# Tuning a nanobody against a bacterial nucleotidyl transferase domain

The target was a polymerase nucleotidyl transferase domain-containing protein from Campylobacterota, possibly represented here by just one domain.

Target sequence: MPDKNQILSTLRAYKEEYGNRYGIEEIGIFGSYARGDAKEDSDVDIFLKLRHSNLFLLSRIRIELEELLGIHTDLVQLRERMNQSLKKHIEQEAISA

Starting nanobody (VHH): QVQLQESGGGLVQAGGSLRLSCAKSGRTYDVVVMGWFRQAPGKEREFVAAINWSDGSTNYADSVKGRFTILRDKGMNTAYLQMNSLEPEDTAVYYCAANAVSRLTGKLRLFWGQGTQVTVSS

In silico complex, binder last:
């Protein structure tokens, strides 16, 4: 089970390699891995900001990150028009890579 | 073999409606996302609409919001694009696309349909 620092290092490398191609403005973690209370079966909660997005790109990023991390991931795009309670929750826990 | 069978295009007057269908055949891949892109002459292919196969969530290009609706039928492996209030600038070849994962390898692949012409006359 990778720890928080290993996850962040992987996301940082991913952004360096693919960030320009995919338009990734920011990527990081929230949820149990960011808080430090993840369990063996916890998913990694990943947030990202994309310059332009669609579900095809989001599904590709999620699957590539799952392959790199070896853990199921939940990917959330931060946008201005989204559920504001969720947005605030993510922003309170967010750790950017 | 995976194929995306498209139908529903044609010629329509401005303000009219069309409904596109895209059915995935083949059993070796599981759909993750289906949707449409379009390409007008002399322009790059642009995103139109997509639907997440498992939870049904959708997203749309700004240019079609409120006019187009994407739906899915999981049992038939088919997506539908309802296009209302069509405008001449919607004229394009519409390409169905699917992100799907191999049941054998788990790898993601992007599949494209052959495209269907939509022409909106003024």
């Amino acid at each position: 089970m990778p720890d928080k620092n290993q996850i962040l290092s992987t996301l940082r490398a991913y952004k360096e390699e693919y960030g320009n191609r995919y338009g990734i403005e920011e990527i990081g973690i929230f949820g149990s891995y960011a808080r430090g209370d993840a369990k063996e079966d916890s998913d990694v909660d990943i947030f990202l900001k994309l310059r332009h997005s669609n579900l095809f790109l989001l599904s590709r990023i999620r699957i590539e990150l799952e392959e790199l991390l070896g853990i199921h991931t939940d990917l959330v795009q931060l946008r201005e028009r989204m559920n504001q309670s969720l947005k605030k929750h993510i922003e309170q826990e967010a750790i950017s890579a | 073999q995976v194929q995306l069978q498209e139908s529903g295009g044609g010629l329509v007057q401005a303000g009219g409606s069309l409904r596109l269908s895209c059915a995935k055949s083949g059993r070796t891949y599981d759909v993750v996302v289906m949707g449409w892109f379009r390409q007008a002459p002399g322009k790059e292919r642009e995103f139109v609409a997509a639907i997440n196969w498992s939870d049904g969530s959708t997203n749309y290009a700004d240019s079609v919001k409120g006019r187009f609706t994407i739906l899915r039928d999981k049992g038939m492996n088919t997506a539908y694009l309802q296009m209302n209030s069509l405008e001449p600038e919607d004229t394009a070849v519409y390409y169905c696309a699917a992100n799907a994962v191999s049941r054998l390898t788990g790898k993601l692949r992007l599949f494209w349909g052959q495209g269907t012409q939509v022409t909106v006359s003024s």

Residues are numbered sequentially along each chain, without an antibody numbering scheme. Every structure and outcome below was a computational prediction, and none was measured in a lab.

The site was mostly helical, presenting target residues L55, F56, S59, R60, I63 and E64, with N54 and R81 in loops. In the starting design, binder residues V33, F37, F47, A50, A97, N99 and L110 gathered around the target's F56. Binder N59 lay against target N54 and L55, while binder L108 met target R60 and I63. A script chose the mutations, making each variant from the running best.

## 1. L108R

L108R, in CDR3, ranked worse than the starting design. The leucine had rested against target R60 and I63, whereas the arginine variant could not be placed reliably. A positive charge beside R60 may have been unfavorable.

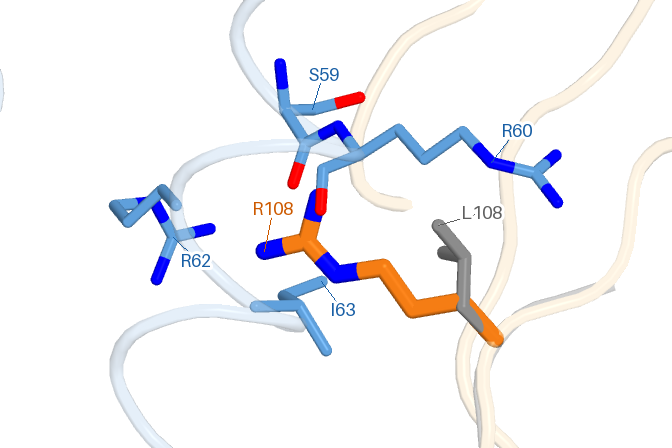
L108R overlaid on the earlier pose, with the old side chain gray, the new one orange, and target S59, R60, R62 and I63 blue. In every panel, a dashed line is a polar contact in that particular model; some don't hold up in repeat predictions, and the text doesn't count them.

## 2. S54N + R109W

S54N + R109W was a predicted loss. Neither binder S54 in CDR2 nor R109 in CDR3 had touched the target consistently, and the variant's binding position was uncertain, so the contacts did not explain this result.

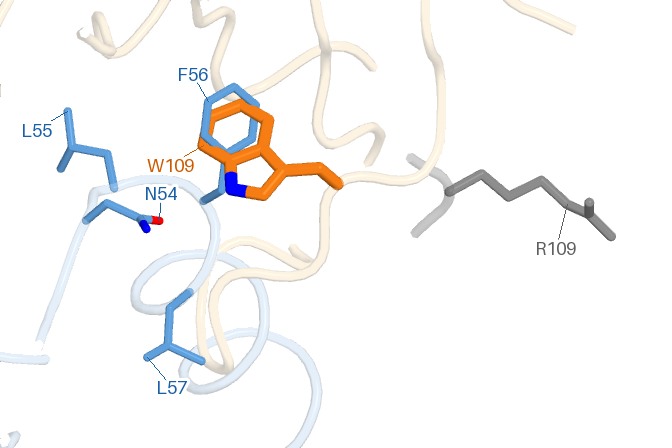
R109W overlaid on the earlier pose, with target N54, L55, F56 and L57.

## 3. L108F

With L108F, predicted affinity decreased. Phenylalanine kept a hydrophobic side chain where leucine had met target R60 and I63, yet no convincing complex emerged. Its broad, rigid ring may have fitted that surface poorly.

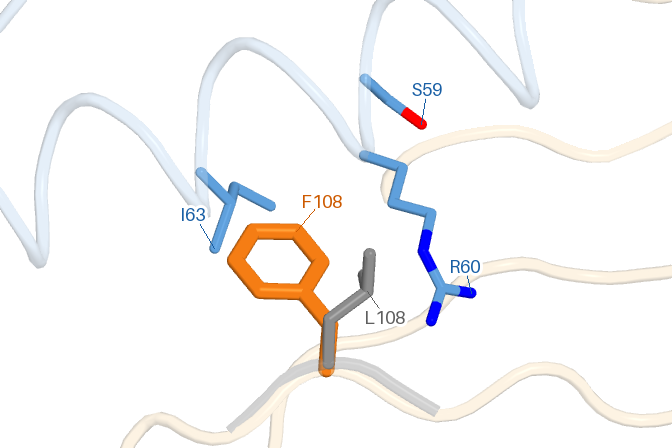
L108F on the earlier pose, with target S59, R60 and I63.

## 4. A98Y

A98Y, in CDR3, was predicted to impair binding. The alanine had only grazed target F56, and the tyrosine variant had no dependable placement. So large a side chain may have disturbed the base of the loop, where binder A97 and N99 both contacted F56.

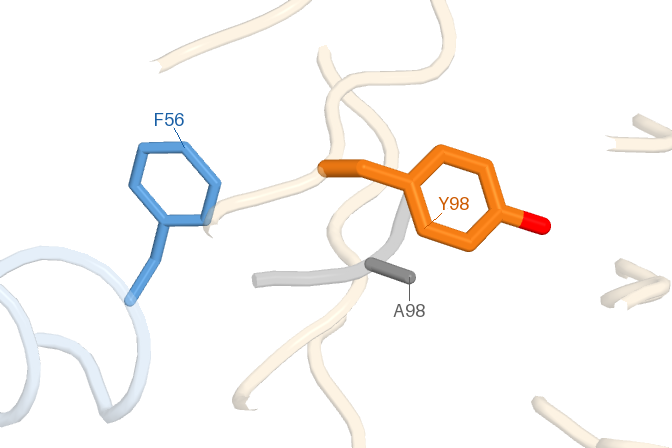
A98Y with target F56.

## 5. G35R + L110Q

The G35R + L110Q variant was expected to be a weaker binder. Binder L110 in CDR3 had pressed against target F56, and G35 in CDR1 had brushed it; the new contacts were uncertain. Both mutations put polar groups near an aromatic ring, and either could have been responsible.

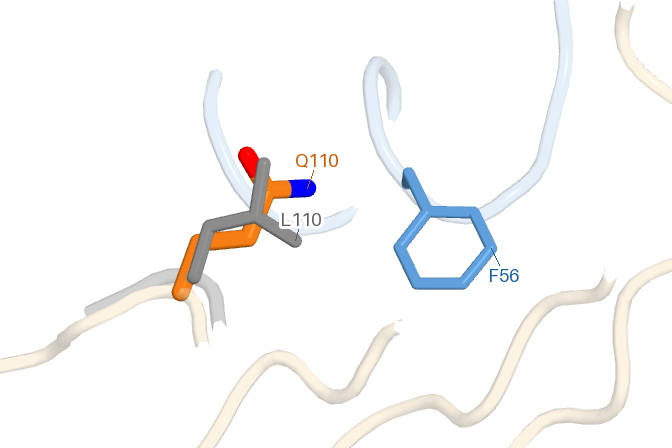
L110Q on the earlier pose, with target F56.

## 6. T58D + A97F

T58D + A97F ranked worse. Binder T58 in CDR2 had made marginal contact with target L55, while A97 in CDR3 sat against F56. The variant did not settle into a clear position. A new ring might have crowded F56, but its effect could not be separated from that of the added charge.

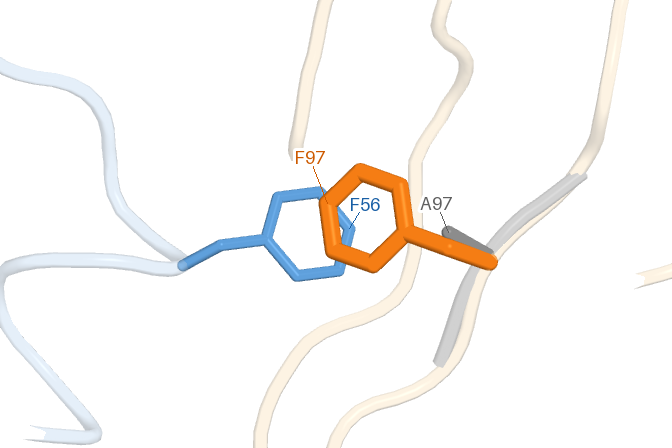
A97F on the earlier pose, with target F56.

## 7. V33M + N52M

Predicted affinity decreased with V33M + N52M. Binder V33 in CDR1 had touched both target L55 and F56, and N52 in CDR2 had skimmed L55. With two methionines, the arrangement became uncertain. One or both longer side chains may have lacked room.

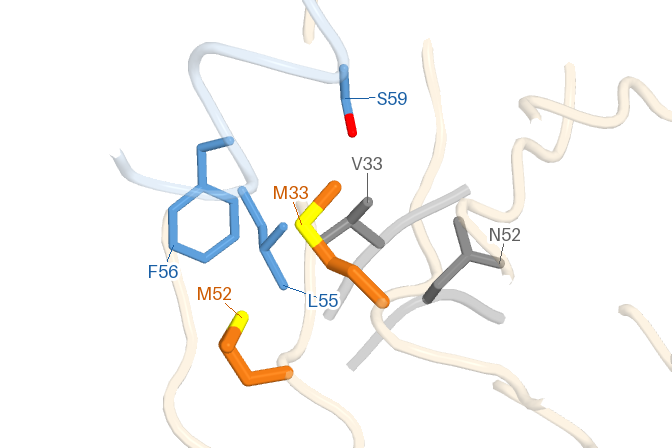
V33M + N52M with target L55, F56 and S59.

## 8. L110R

L110R brought a predicted loss. Leucine had given target F56 a nonpolar neighbor, and no reliable contacts could be assigned to the arginine. This single mutation suggested that a long, charged side chain was a poor substitute beside the ring.

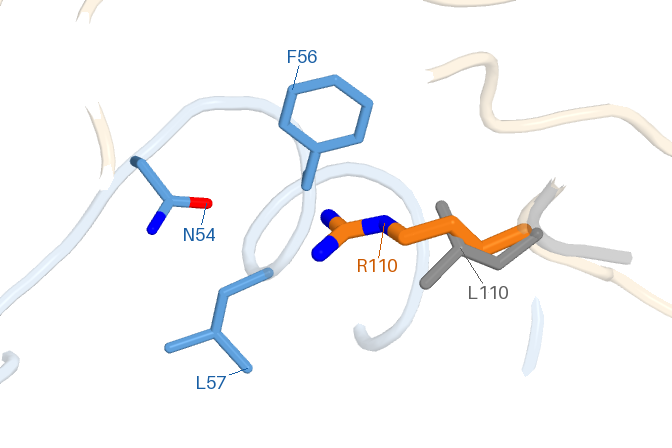
L110R overlaid on the earlier pose, with target N54, F56 and L57.

## 9. A50L + S57T

A50L + S57T, both in CDR2, was predicted to impair binding. Binder A50 had nestled against target L55 and F56, while S57 only just reached L55. The variant's fit was unresolved. Leucine may have overfilled the alanine's space, although the threonine could also have contributed.

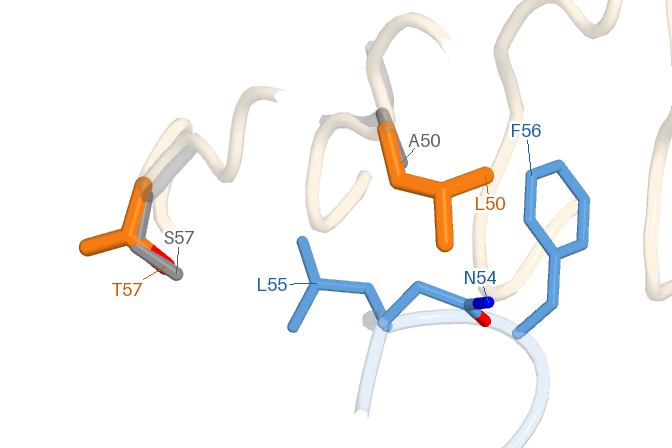
A50L + S57T on the earlier pose, with target N54, L55 and F56.

## 10. G35A

G35A ranked worse, leaving the starting design as the running best. The glycine had lain at the edge of contact with target F56, and adding one methyl group left the complex poorly defined. Having no side chain here may have preserved room for the ring.

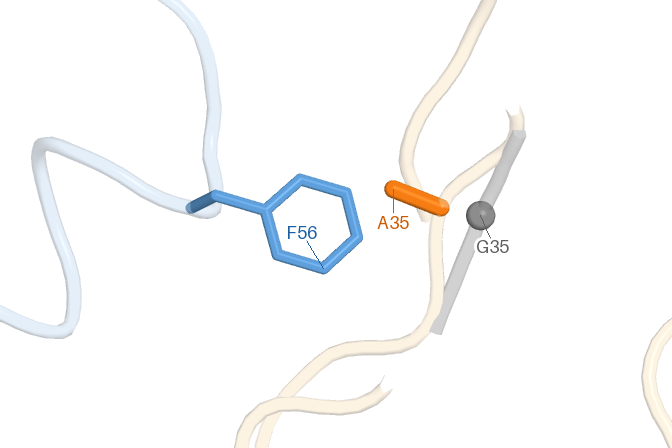
G35A on the earlier pose, with target F56.

## 11. N99L

N99L, in CDR3, produced a large predicted gain and became the running best. The asparagine had touched target F56 and formed hydrogen bonds to its backbone and to target S59. Leucine gave up those bonds and lay against F56, S59 and R60.

Burying an amide costs it its interactions with water, which interface hydrogen bonds do not always repay. A similarly sized nonpolar side chain probably covered this part of the helix at lower cost.

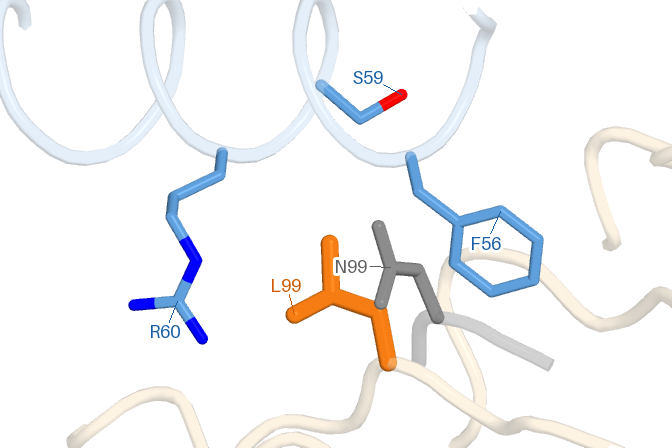
N99L with target F56, S59 and R60.

## 12. A97G

A97G ranked far worse than the new running best. It removed the methyl group that had met target F56, and the variant could not be positioned with confidence. Glycine may have left a cavity or loosened the base of CDR3. Together with the earlier pair containing A97F, this hinted at a narrow size preference.

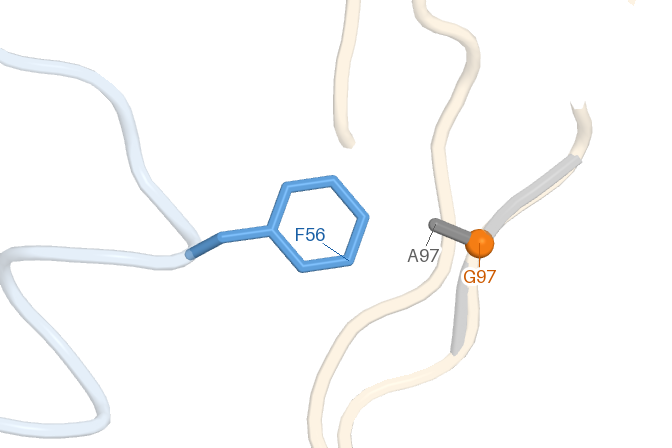
A97G on the earlier pose, with target F56.

## 13. L99F

With L99F, predicted affinity decreased sharply. Leucine's contacts with target F56, S59 and R60 gave way to an uncertain arrangement. Hydrophobicity alone seemed insufficient here, perhaps because the ring was too bulky.

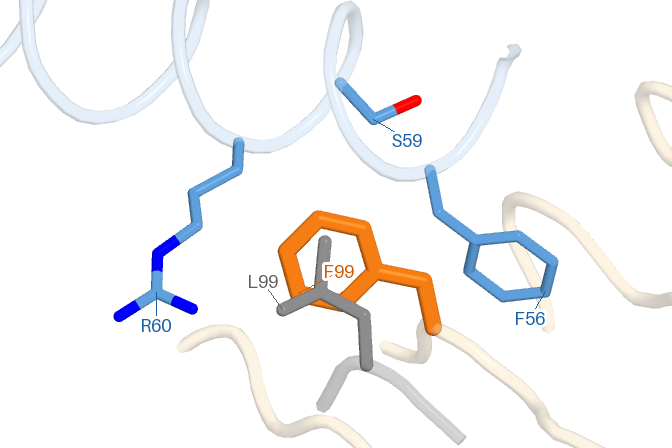
L99F with target F56, S59 and R60.

## 14. N59D

N59D, in CDR2, was predicted to improve binding and joined N99L in the running best. Like asparagine, aspartate touched target L55 and hydrogen-bonded to its backbone, but the contact with target N54 disappeared. A carboxylate can be a better acceptor for a backbone NH, which may explain a gain that the contacts alone did not.

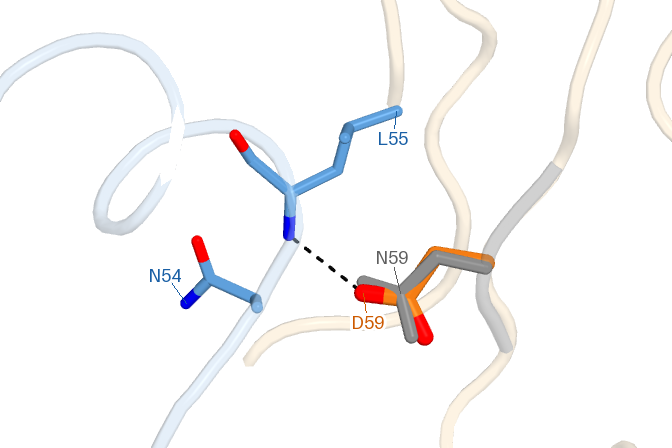
N59D with target N54 and L55.

## 15. N52V

The N52V variant was expected to be a much weaker binder. Valine sat against target L55, which asparagine had only skimmed, so the contacts did not account for the loss. The polar asparagine may have helped CDR2 hold its shape.

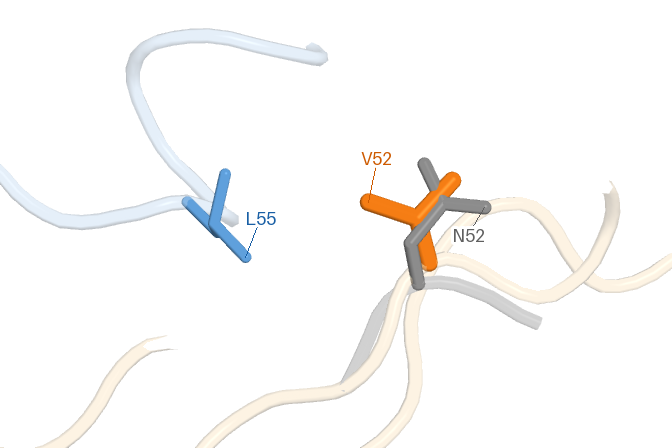
N52V with target L55.

## 16. L99F

L99F, now tried with N59D in place, again ranked far worse. Replacing the leucine that met target F56, S59 and R60 left no trustworthy placement. Seeing this in both backgrounds supported the idea that size and shape mattered here.

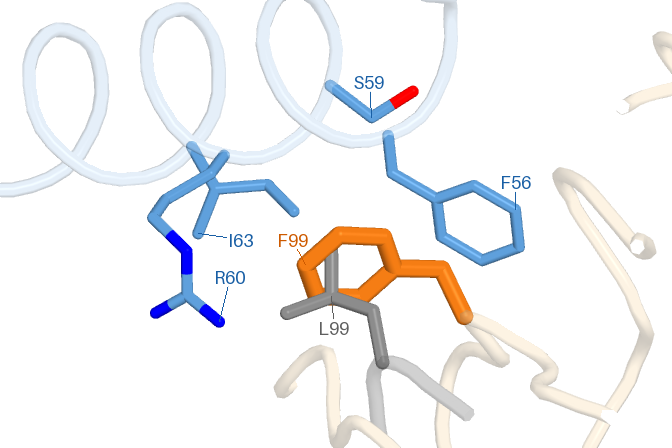
L99F with target F56, S59, R60 and I63.

## 17. A100M + L108P

Predicted affinity increased with A100M + L108P, and both CDR3 mutations entered the running best. Binder position 100 had no consistent target contact before or after. Proline kept leucine's contact with target I63 and exchanged R60 for E64, while binder V101 gained a contact with I63.

Proline restricts the backbone and may have reshaped the loop in a way that arginine and phenylalanine could not. Neither mutation was tested alone, however, so the credit belonged to the pair.

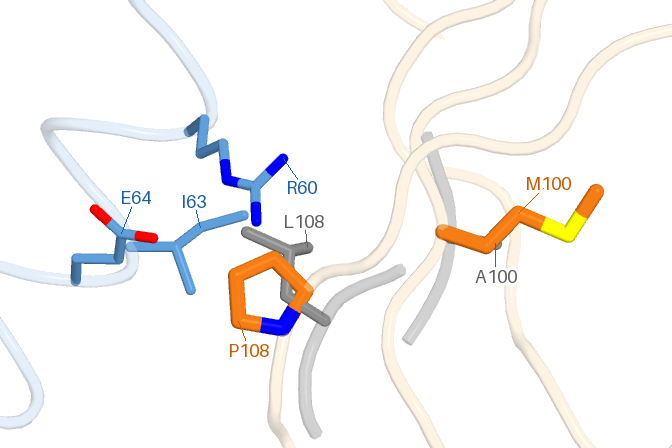
A100M + L108P with target R60, I63 and E64.

## 18. G35N

G35N caused a large predicted loss and was not kept. Glycine had lightly touched target F56, while the asparagine variant had no well-defined binding position. As with alanine, and possibly arginine, the side chain may have intruded on space the ring needed.

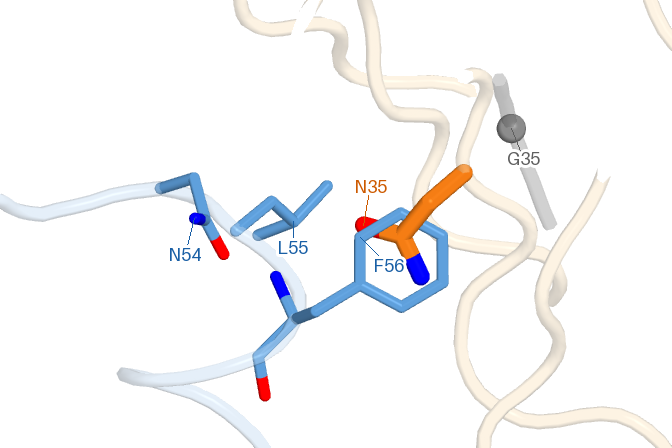
G35N overlaid on the earlier pose, with target N54, L55 and F56.

## The resulting design

The overall best carried N59D + N99L + A100M + L108P. It ranked far better than the start, and its interface was predicted with confidence.

Final sequence: QVQLQESGGGLVQAGGSLRLSCAKSGRTYDVVVMGWFRQAPGKEREFVAAINWSDGSTDYADSVKGRFTILRDKGMNTAYLQMNSLEPEDTAVYYCAALMVSRLTGKPRLFWGQGTQVTVSS

Its modelled complex also placed binder V32 against target I63 and showed a salt bridge from binder D62 to target R81. At the start, R81 had been close to the like-charged binder K65. These differences could not be traced to a particular mutation.

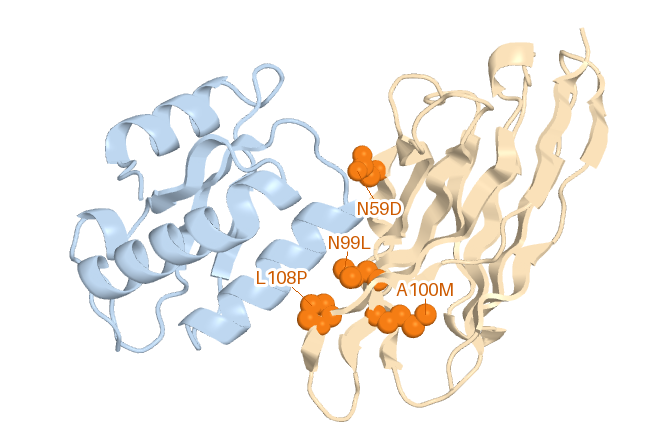
The whole final complex, with the target pale blue, the binder pale orange and the mutated side chains as orange spheres.

## What this target wants from a binder

The predictions favored a close-fitting hydrophobic pocket around target F56, lined by binder V33, F37, F47, A50, A97, L99 and L110. The clearest preferences were leucine at 99, alanine at 97 and glycine at nearby position 35.

Beside that pocket, they favored aspartate at binder position 59, hydrogen-bonded to the backbone of target L55, and keeping asparagine at 52. Farther along the helix, binder V32, V101 and P108 covered target I63, with the proline supported only in combination with M100.

The predictions argued against arginine at binder positions 108 or 110, phenylalanine at 99 or 108, valine at 52, trimming A97, and adding a side chain at 35. Extra hydrophobic bulk was generally no help: the largest predicted gain came from exchanging a polar side chain for a nonpolar one of about the same size.